The target is FabZ from Acinetobacter baumannii, a 3-hydroxyacyl-[acyl-carrier-protein] dehydratase of bacterial fatty acid synthesis. The site considered here spans helices, strands and loops, and mixes hydrophobic side chains with charged ones. All structures and binding effects described below are computed, and none has been measured.

Target sequence: MQIQTIRQYLPHRYPFLLVDRVTEVTDNSIVGYKNVSINEEFLQGHFPEYPIMPGVLIVEALAQVSGVLGFIMNNETPKPGSLFLFAGAERVRFKKQVVAGDQLVLKSELVMQKRGIYKYNCTASVDGIVAATAEIMISHQKTEQA

The starting binder is a 72-residue miniprotein with two helices joined by a loop: SGAERAALEADLADLRRTLVEQRAFLRYLQRAAKDPDTTLSPATIQRWMSLTRQFMREAEADKAEVERRLRQ

Backbone model:
């Protein structure tokens, strides 16, 4: 799944669209990645000597790839009145700093779905080494529109 | 054991680095909130500030527990 298709699922744009490609989709899981460039806006002034991707943005990237899975599983594309909105993150662990030049692999697996709330077990890794883990909750909000 | 202590010291170092990073990102967001040229919506800034504060509280709690174990 290339960026043009990802942009059809996610409303996010530069500099905070944080999924470059989706490489794998199953019935309950998704794998994508973000290439972390030295030119990322979020690296401005975030340690001039050692640019580090902020942990909140790693969680945001995991939430974005999870939202793509949510649309795919429901056979939907985004439309007015049908949104996947970040509801929270729990059990967040940051184990390795993510730096410019890294390819951040984003994995998400659906583990619970109740009443429009989707819970995902997520892992972000670089070179096969876990950089972060999180449980991410997303709300599927629908309005009464076609 | 020495292996357990080494693991706790590594966890403590990771938590200290995490907190430094999170404080810096909170400052970035606070500046973005006052910057007329920011590309971030006010809703996004507030959401990320709230998440950053949540992660800081959790990291501080984890750090305190690791420090407690290292004192035993």
């Amino acid at each position: 799944m290339q960026i043009q298709t990802i942009r059809q699922y996610l409303p996010h744009r530069y500099p905070f669209l944080l999924v470059d490609r989706v490489t794998e989709v199953t019935d309950n899981s998704i794998v994508g990645y973000k290439n972390v460039s030295i030119n990322e806006e979020f690296l401005q002034g975030h340690f001039p000597e050692y640019p580090i991707m902020p942990g909140v943005l790693i969680v945001e990237a995991l939430a974005q790839v999870s939202g793509v899975l949510g649309f795919i599983m429901n056979n939907e594309t985004p439309k007015p009145g049908s949104l996947f909105l970040f509801a929270g993150a729990e059990r967040v662990r940051f184990k390795k700093q993510v730096v410019a030049g890294d390819q951040l692999v984003l994995k998400s697996e659906l583990v619970m779905q109740k009443r429009g709330i989707y819970k995902y077990n997520c892992t972000a890794s670089v070179d096969g080494i876990v950089a972060a883990t999180a449980e991410i909750m997303i709300s599927h909000q629908k309005t009464e529109q076609a | 054991s020495g292996a357990e202590r080494a693991a706790l010291e590594a966890d403590l170092a990771d938590l200290r680095r995490t907190l430094v990073e999170q404080r810096a990102f909170l400052r970035y967001l606070q500046r973005a909130a006052k910057d007329p040229d920011t590309t971030l919506s006010p809703a996004t800034i507030q959401r990320w500030m709230s998440l950053t504060r949540q992660f800081m509280r959790e990291a501080e709690a984890d750090k305190a527990e690791v420090e407690r174990r290292l004192r035993q």

In the starting model, binder F25, W48, L51 and F55 gather around target V56, while binder R47 forms a salt bridge with target E60. Each round mutates the best design so far, called the incumbent, and is judged against it.

The first round tests Y28R, which is predicted to make the binder no better or worse at holding the target. In helix 1, the tyrosine only grazes target E41, whereas arginine forms a salt bridge with it, packs on target F42 and hydrogen-bonds to the backbone of both. Binder T39 loses its own hydrogen bond to E41, which may offset the gain. The starting design remains the incumbent.

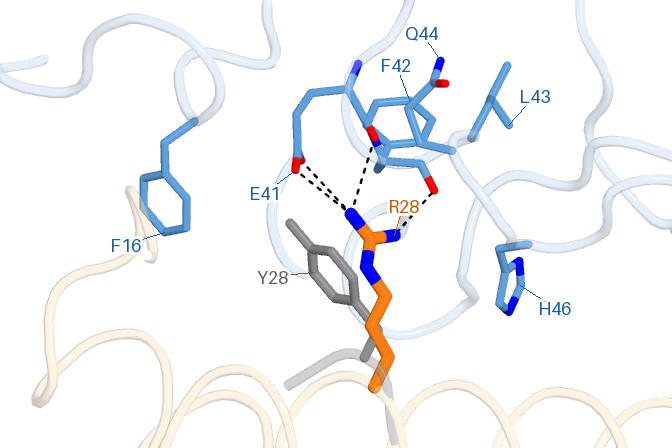
Y28R near target E41, F42 and H46, with the old side chain in gray, the new one in orange and target residues in blue. Each close-up shows one of several predicted models, with close polar atoms joined by dashes; a bond that most other predictions lack is treated as absent in the text.

If T52Y is introduced in helix 2, the predicted verdict is little change. Threonine scarcely reaches target V56, while tyrosine packs on it and bonds to its backbone. Binder D14 also engages target R93 and K95, but contacts with target A89 and V92 disappear. The exchange seems even, and T52 stays.

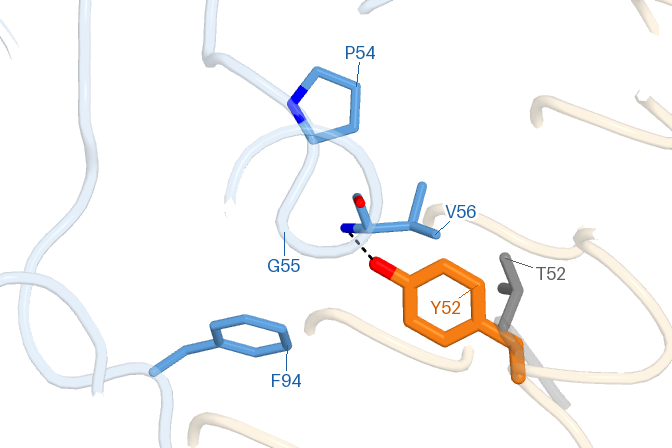
T52Y beside target P54, G55, V56 and F94.

The F25K variant loses predicted affinity. The phenylalanine in helix 1 rests on target P54, V56 and L57, and with lysine the binder cannot be placed reliably. A charge is probably costly against this hydrophobic patch, and the mutation is discarded.

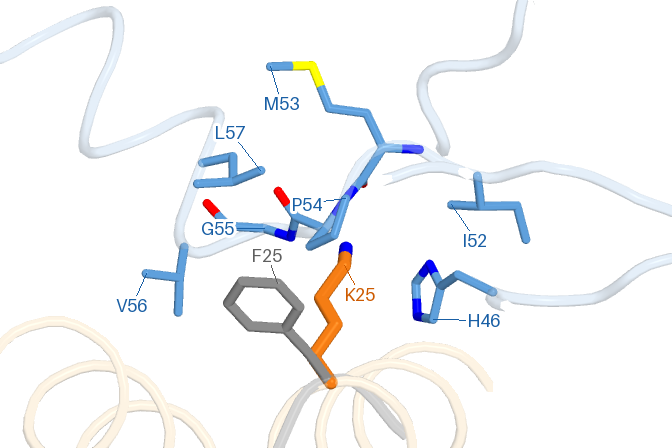
F25K laid onto the earlier design's pose, near target P54, V56 and L57.

Against the incumbent, Q22G is predicted to give a better binder. Glutamine brushes target F94, and glycine has no lasting contact. The gains lie earlier in helix 1: binder D14 pairs with target K95, L15 packs on target R93, and T18 bonds to the backbone of F94. Removing the side chain may let the helix settle closer. Q22G is carried forward.

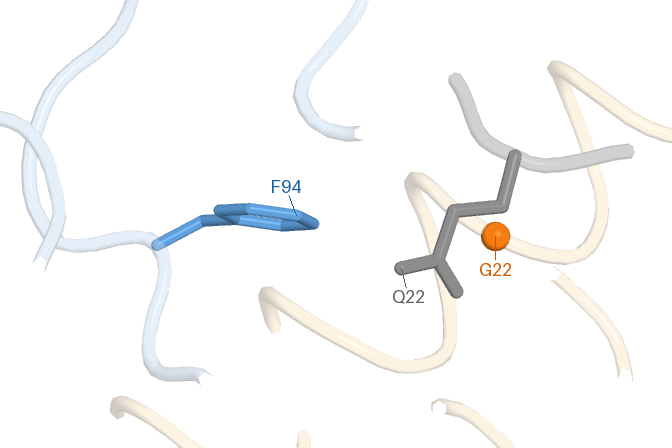
Q22G beside target F94.

According to the prediction, F25Y leaves the hold on the target about the same. Tyrosine preserves the packing on target P54 and V56 and adds target H46, while binder R17 bonds to the backbone of target F94. The hydroxyl appears tolerated without being useful, so the incumbent stands.

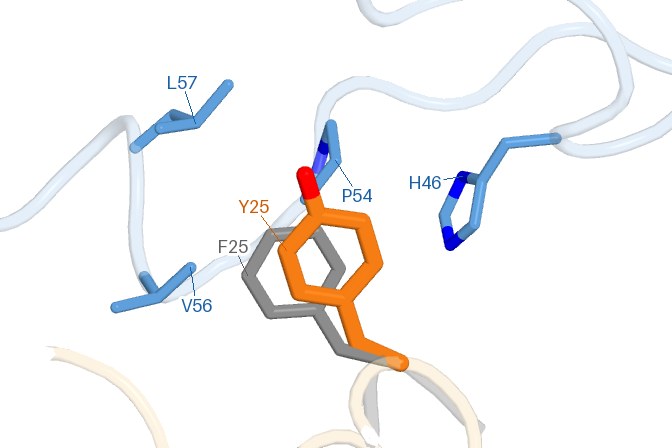
F25Y among target H46, P54, V56 and L57.

With R17V, the computed verdict is again essentially no change. The helix 1 arginine lies at the margin of target F94 and K95, and valine only skims F94. Neither seems to contribute much, and R17 is retained.

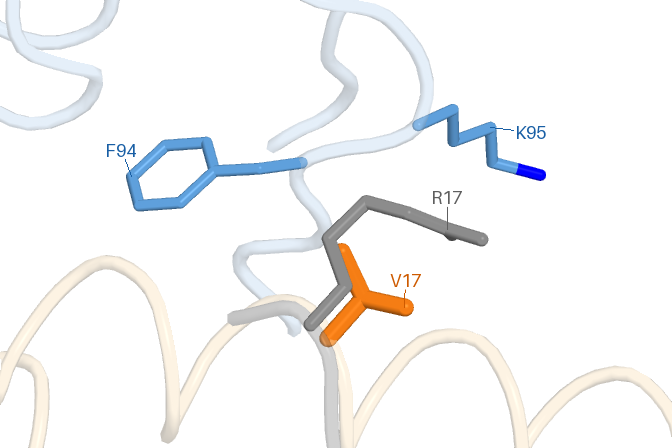
R17V near target F94 and K95.

The D62K variant is expected to lose affinity. Aspartate in helix 2 forms a salt bridge with target R93, and lysine puts a like charge there instead. Binder D11 and L15 also lose R93, and D14 loses target K95, despite a new bond from binder E21 to target Q97. Repulsion plausibly unsettles the whole cluster, and the mutation is dropped.

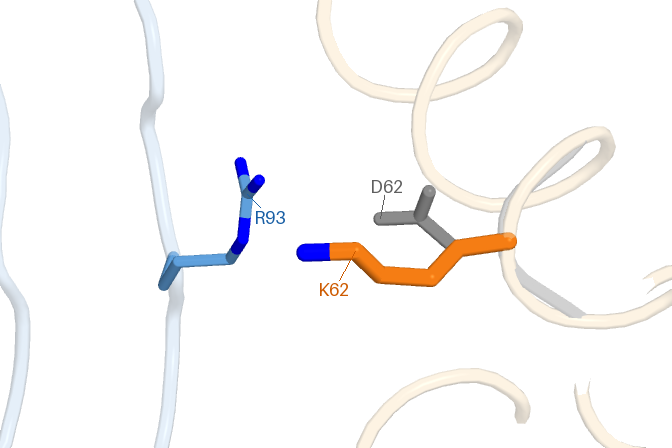
D62K beside target R93, with the old binder laid onto the new pose.

Relative to the incumbent, E58Q improves predicted binding. The helix 2 glutamate has only glancing contact with target A89, E90 and R91, whereas glutamine packs on E90. Binder F55 meanwhile trades target V59 for F94. Removing a negative charge beside an acidic target residue is a likely explanation, and E58Q joins the incumbent.

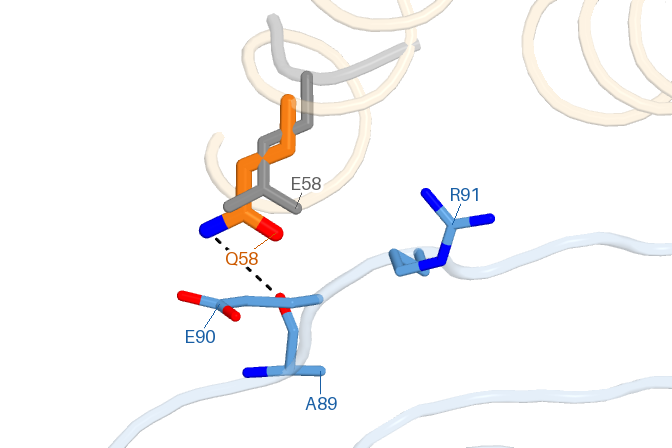
E58Q alongside target A89, E90 and R91.

In the prediction, D62H makes the binder far worse at holding the target. The salt bridge to target R93 vanishes, and histidine finds no stable partner. Binder D14 and L15 slip off R93 and T18 loses the target F94 backbone, although A24 gains target F47. Losing the acid thus seems harmful even without a full positive charge in its place. D62 stays.

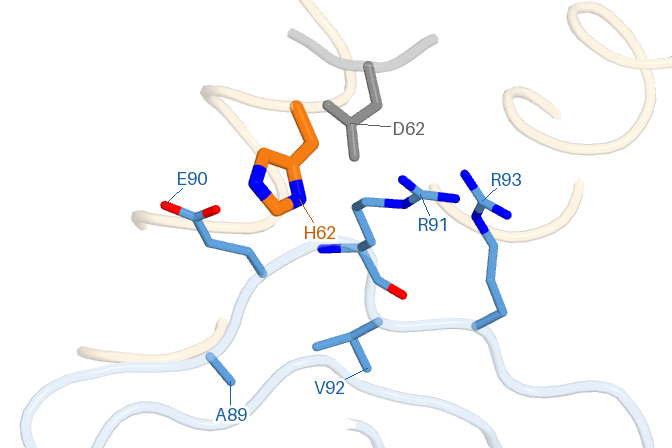
D62H near the target stretch from A89 to R93.

If E21N is introduced in helix 1, binding is predicted to suffer. Both glutamate and asparagine bond to the backbone of target G55 and pack on target F94, so the contacts do not explain the decline. The incumbent keeps E21.

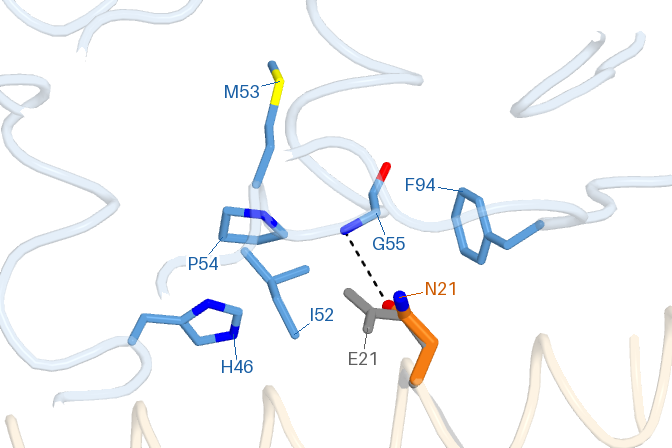
E21N near target M53, P54, G55 and F94.

The F25A variant gains predicted affinity. Phenylalanine packs on target H46, P54 and V56, while alanine just reaches H46 and V56. Its neighbours move in, with binder A24 meeting target F47 and Y28 packing on target F42 and P54, although contacts with target Q44 and F16 are lost. Read alongside the lysine and tyrosine variants, this suggests that the position needs no bulk and suits a small, uncharged residue. F25A is adopted.

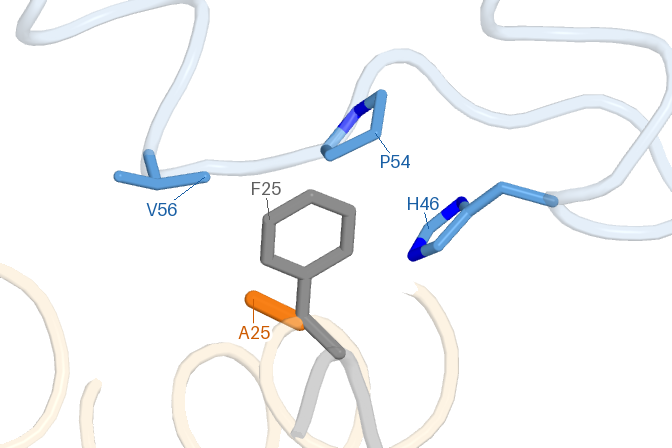
F25A facing target H46, P54 and V56.

Against this new incumbent, D62H is predicted to leave a poorer binder. Histidine now hydrogen-bonds to target R93, but that appears an inadequate substitute for the salt bridge. Binder R17 gains target K95 and E21 shifts from target G55 to Q97, while T39 lets go of target E41. The aspartate is kept.

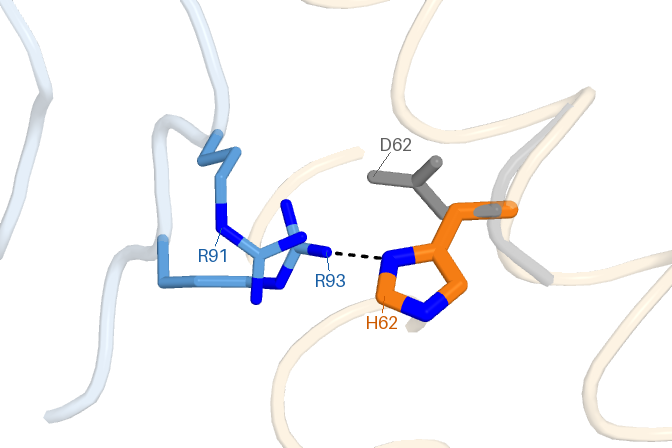
D62H beside target R91 and R93.

According to the prediction, L15E together with Y28L makes the binder far worse at holding the target. Binder L15 had packed on target R93, and Y28 on target F42, G45, H46 and P54, but the double mutant has no dependable placement. Because both helix 1 positions change at once, neither can be assigned the loss. The pair is rejected.

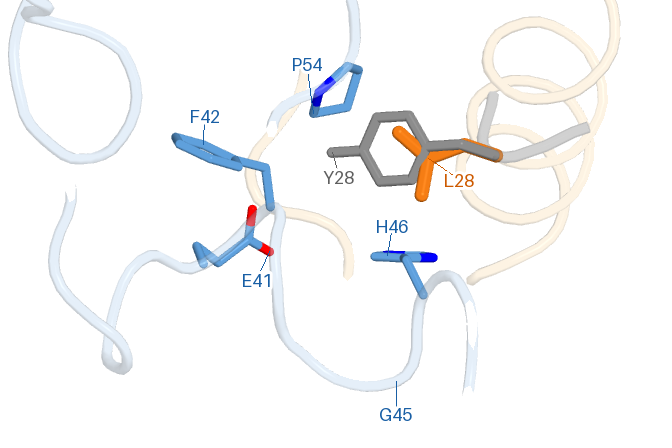
Y28L among target E41, F42, G45, H46 and P54.

With D11F, the computed verdict is severe impairment. Near the start of helix 1, a salt bridge to target R93 gives way to packing on the same residue. Binder R17 and Q58 gain backbone bonds to target K95 and R91, and E21 loses packing on target G55. As at position 62, R93 seems to need an opposite charge more than mere contact, and D11 remains.

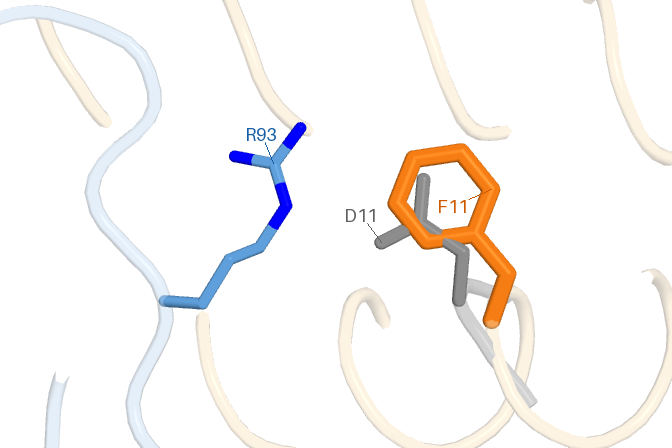
D11F beside target R93.

The Y28R variant of the present incumbent loses much of its predicted affinity. Tyrosine's packing on target F42, G45, H46 and P54 is replaced by arginine against target F47. The binder shifts, and its E21 and A24 lose their packing. The same mutation was neutral in the first round, when Y28 was peripheral, so the ring has probably become important since then. It is preserved.

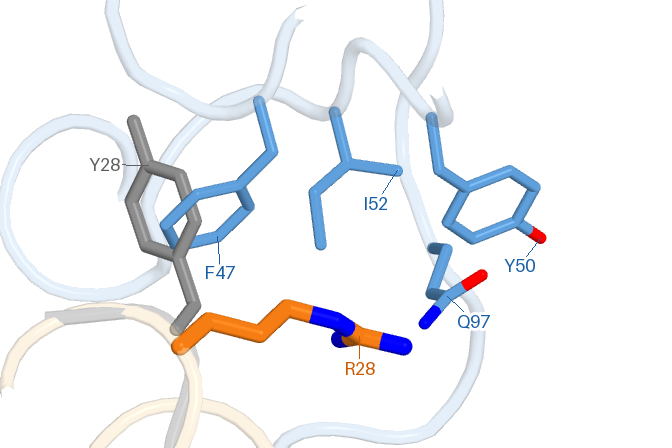
Y28R near target F47, Y50, I52 and Q97, with the old binder laid onto the new pose.

Compared with the incumbent, E21R leaves predicted binding about unchanged. Arginine still packs on target F94 but bonds to the backbone of target M53 instead of G55, and binder T44 regains target F16. Since charge reversal is tolerated and the shorter asparagine fared worse, reach may matter more than charge here. The mutation is not taken up.

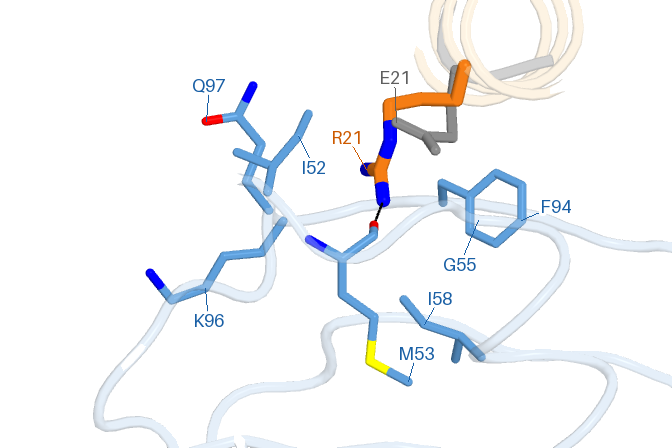
E21R near target M53, G55, F94 and Q97.

In the prediction, A24S combined with T39K makes the binder better at holding the target. In helix 1, alanine's packing on target F47 becomes a serine hydrogen bond to target H46. In the loop, threonine's hydrogen bond to target E41 gives way to lysine lying along target Y14, P15 and E41. The hydroxyl suits a histidine partner and the longer chain covers more surface, but their contributions cannot be separated. Both are carried forward.

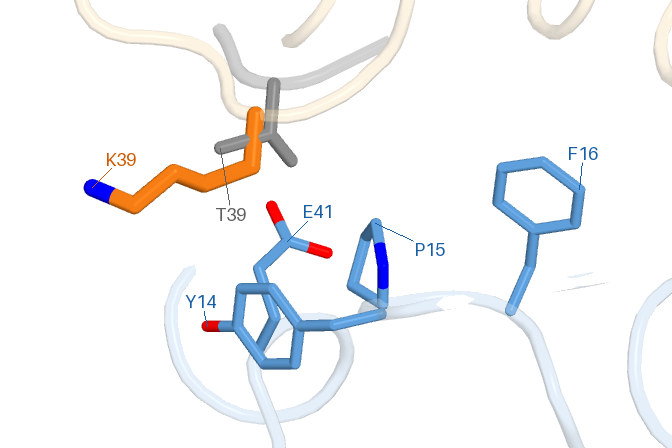
T39K beside target Y14, P15, F16 and E41.

If A59V is introduced in helix 2, binding is predicted to deteriorate sharply. Alanine makes no consistent target contact, valine merely grazes target V92, and binder E21 gains a bond to target Q97. These contacts do not account for the loss, though a branched side chain may crowd the interface or destabilise the helix. A59 is retained.

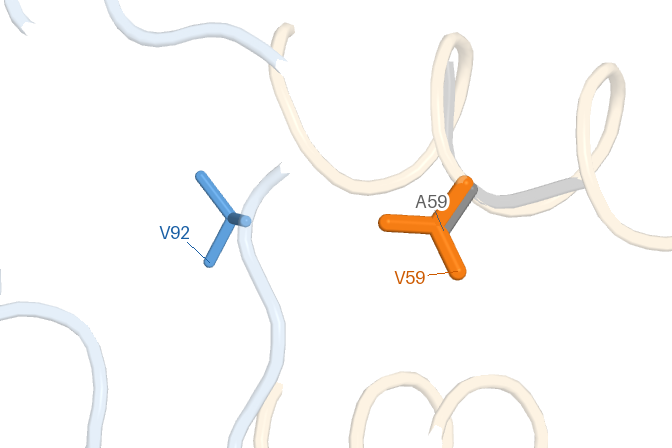
A59V near target V92.

The best design overall carries Q22G, A24S, F25A, T39K and E58Q. It is predicted to bind far better than the starting design, with a confidently modelled interface.

Final sequence: SGAERAALEADLADLRRTLVEGRSALRYLQRAAKDPDTKLSPATIQRWMSLTRQFMRQAEADKAEVERRLRQ

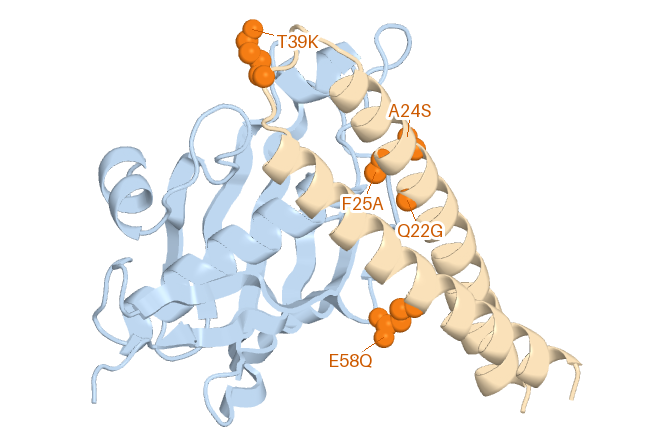
The final complex, with the target in pale blue, the binder in pale orange and side chains that differ from the start as orange spheres.

For this target, the predictions favor a hydrophobic centre with charged partners at its edges. Binder W48, L51 and F55 cover target V56 and its surroundings, and R47 pairs with target E60, although none of these was varied. Target R93 is best served by acids at binder positions 11 and 62, with L15 packed against it, while binder D14 and T18 engage target K95 and F94. Small residues are favored at binder positions 22, 25 and 59, a long polar side chain at 21, and neutral glutamine at 58 beside target E90. Tyrosine at 28 fits target F42, H46 and P54, and S24 and K39 are supported as a pair. The changes to avoid are removing either acid from R93, placing lysine at 25, shortening 21 to asparagine, enlarging 59 to valine, and replacing Y28 once its ring is seated on the target.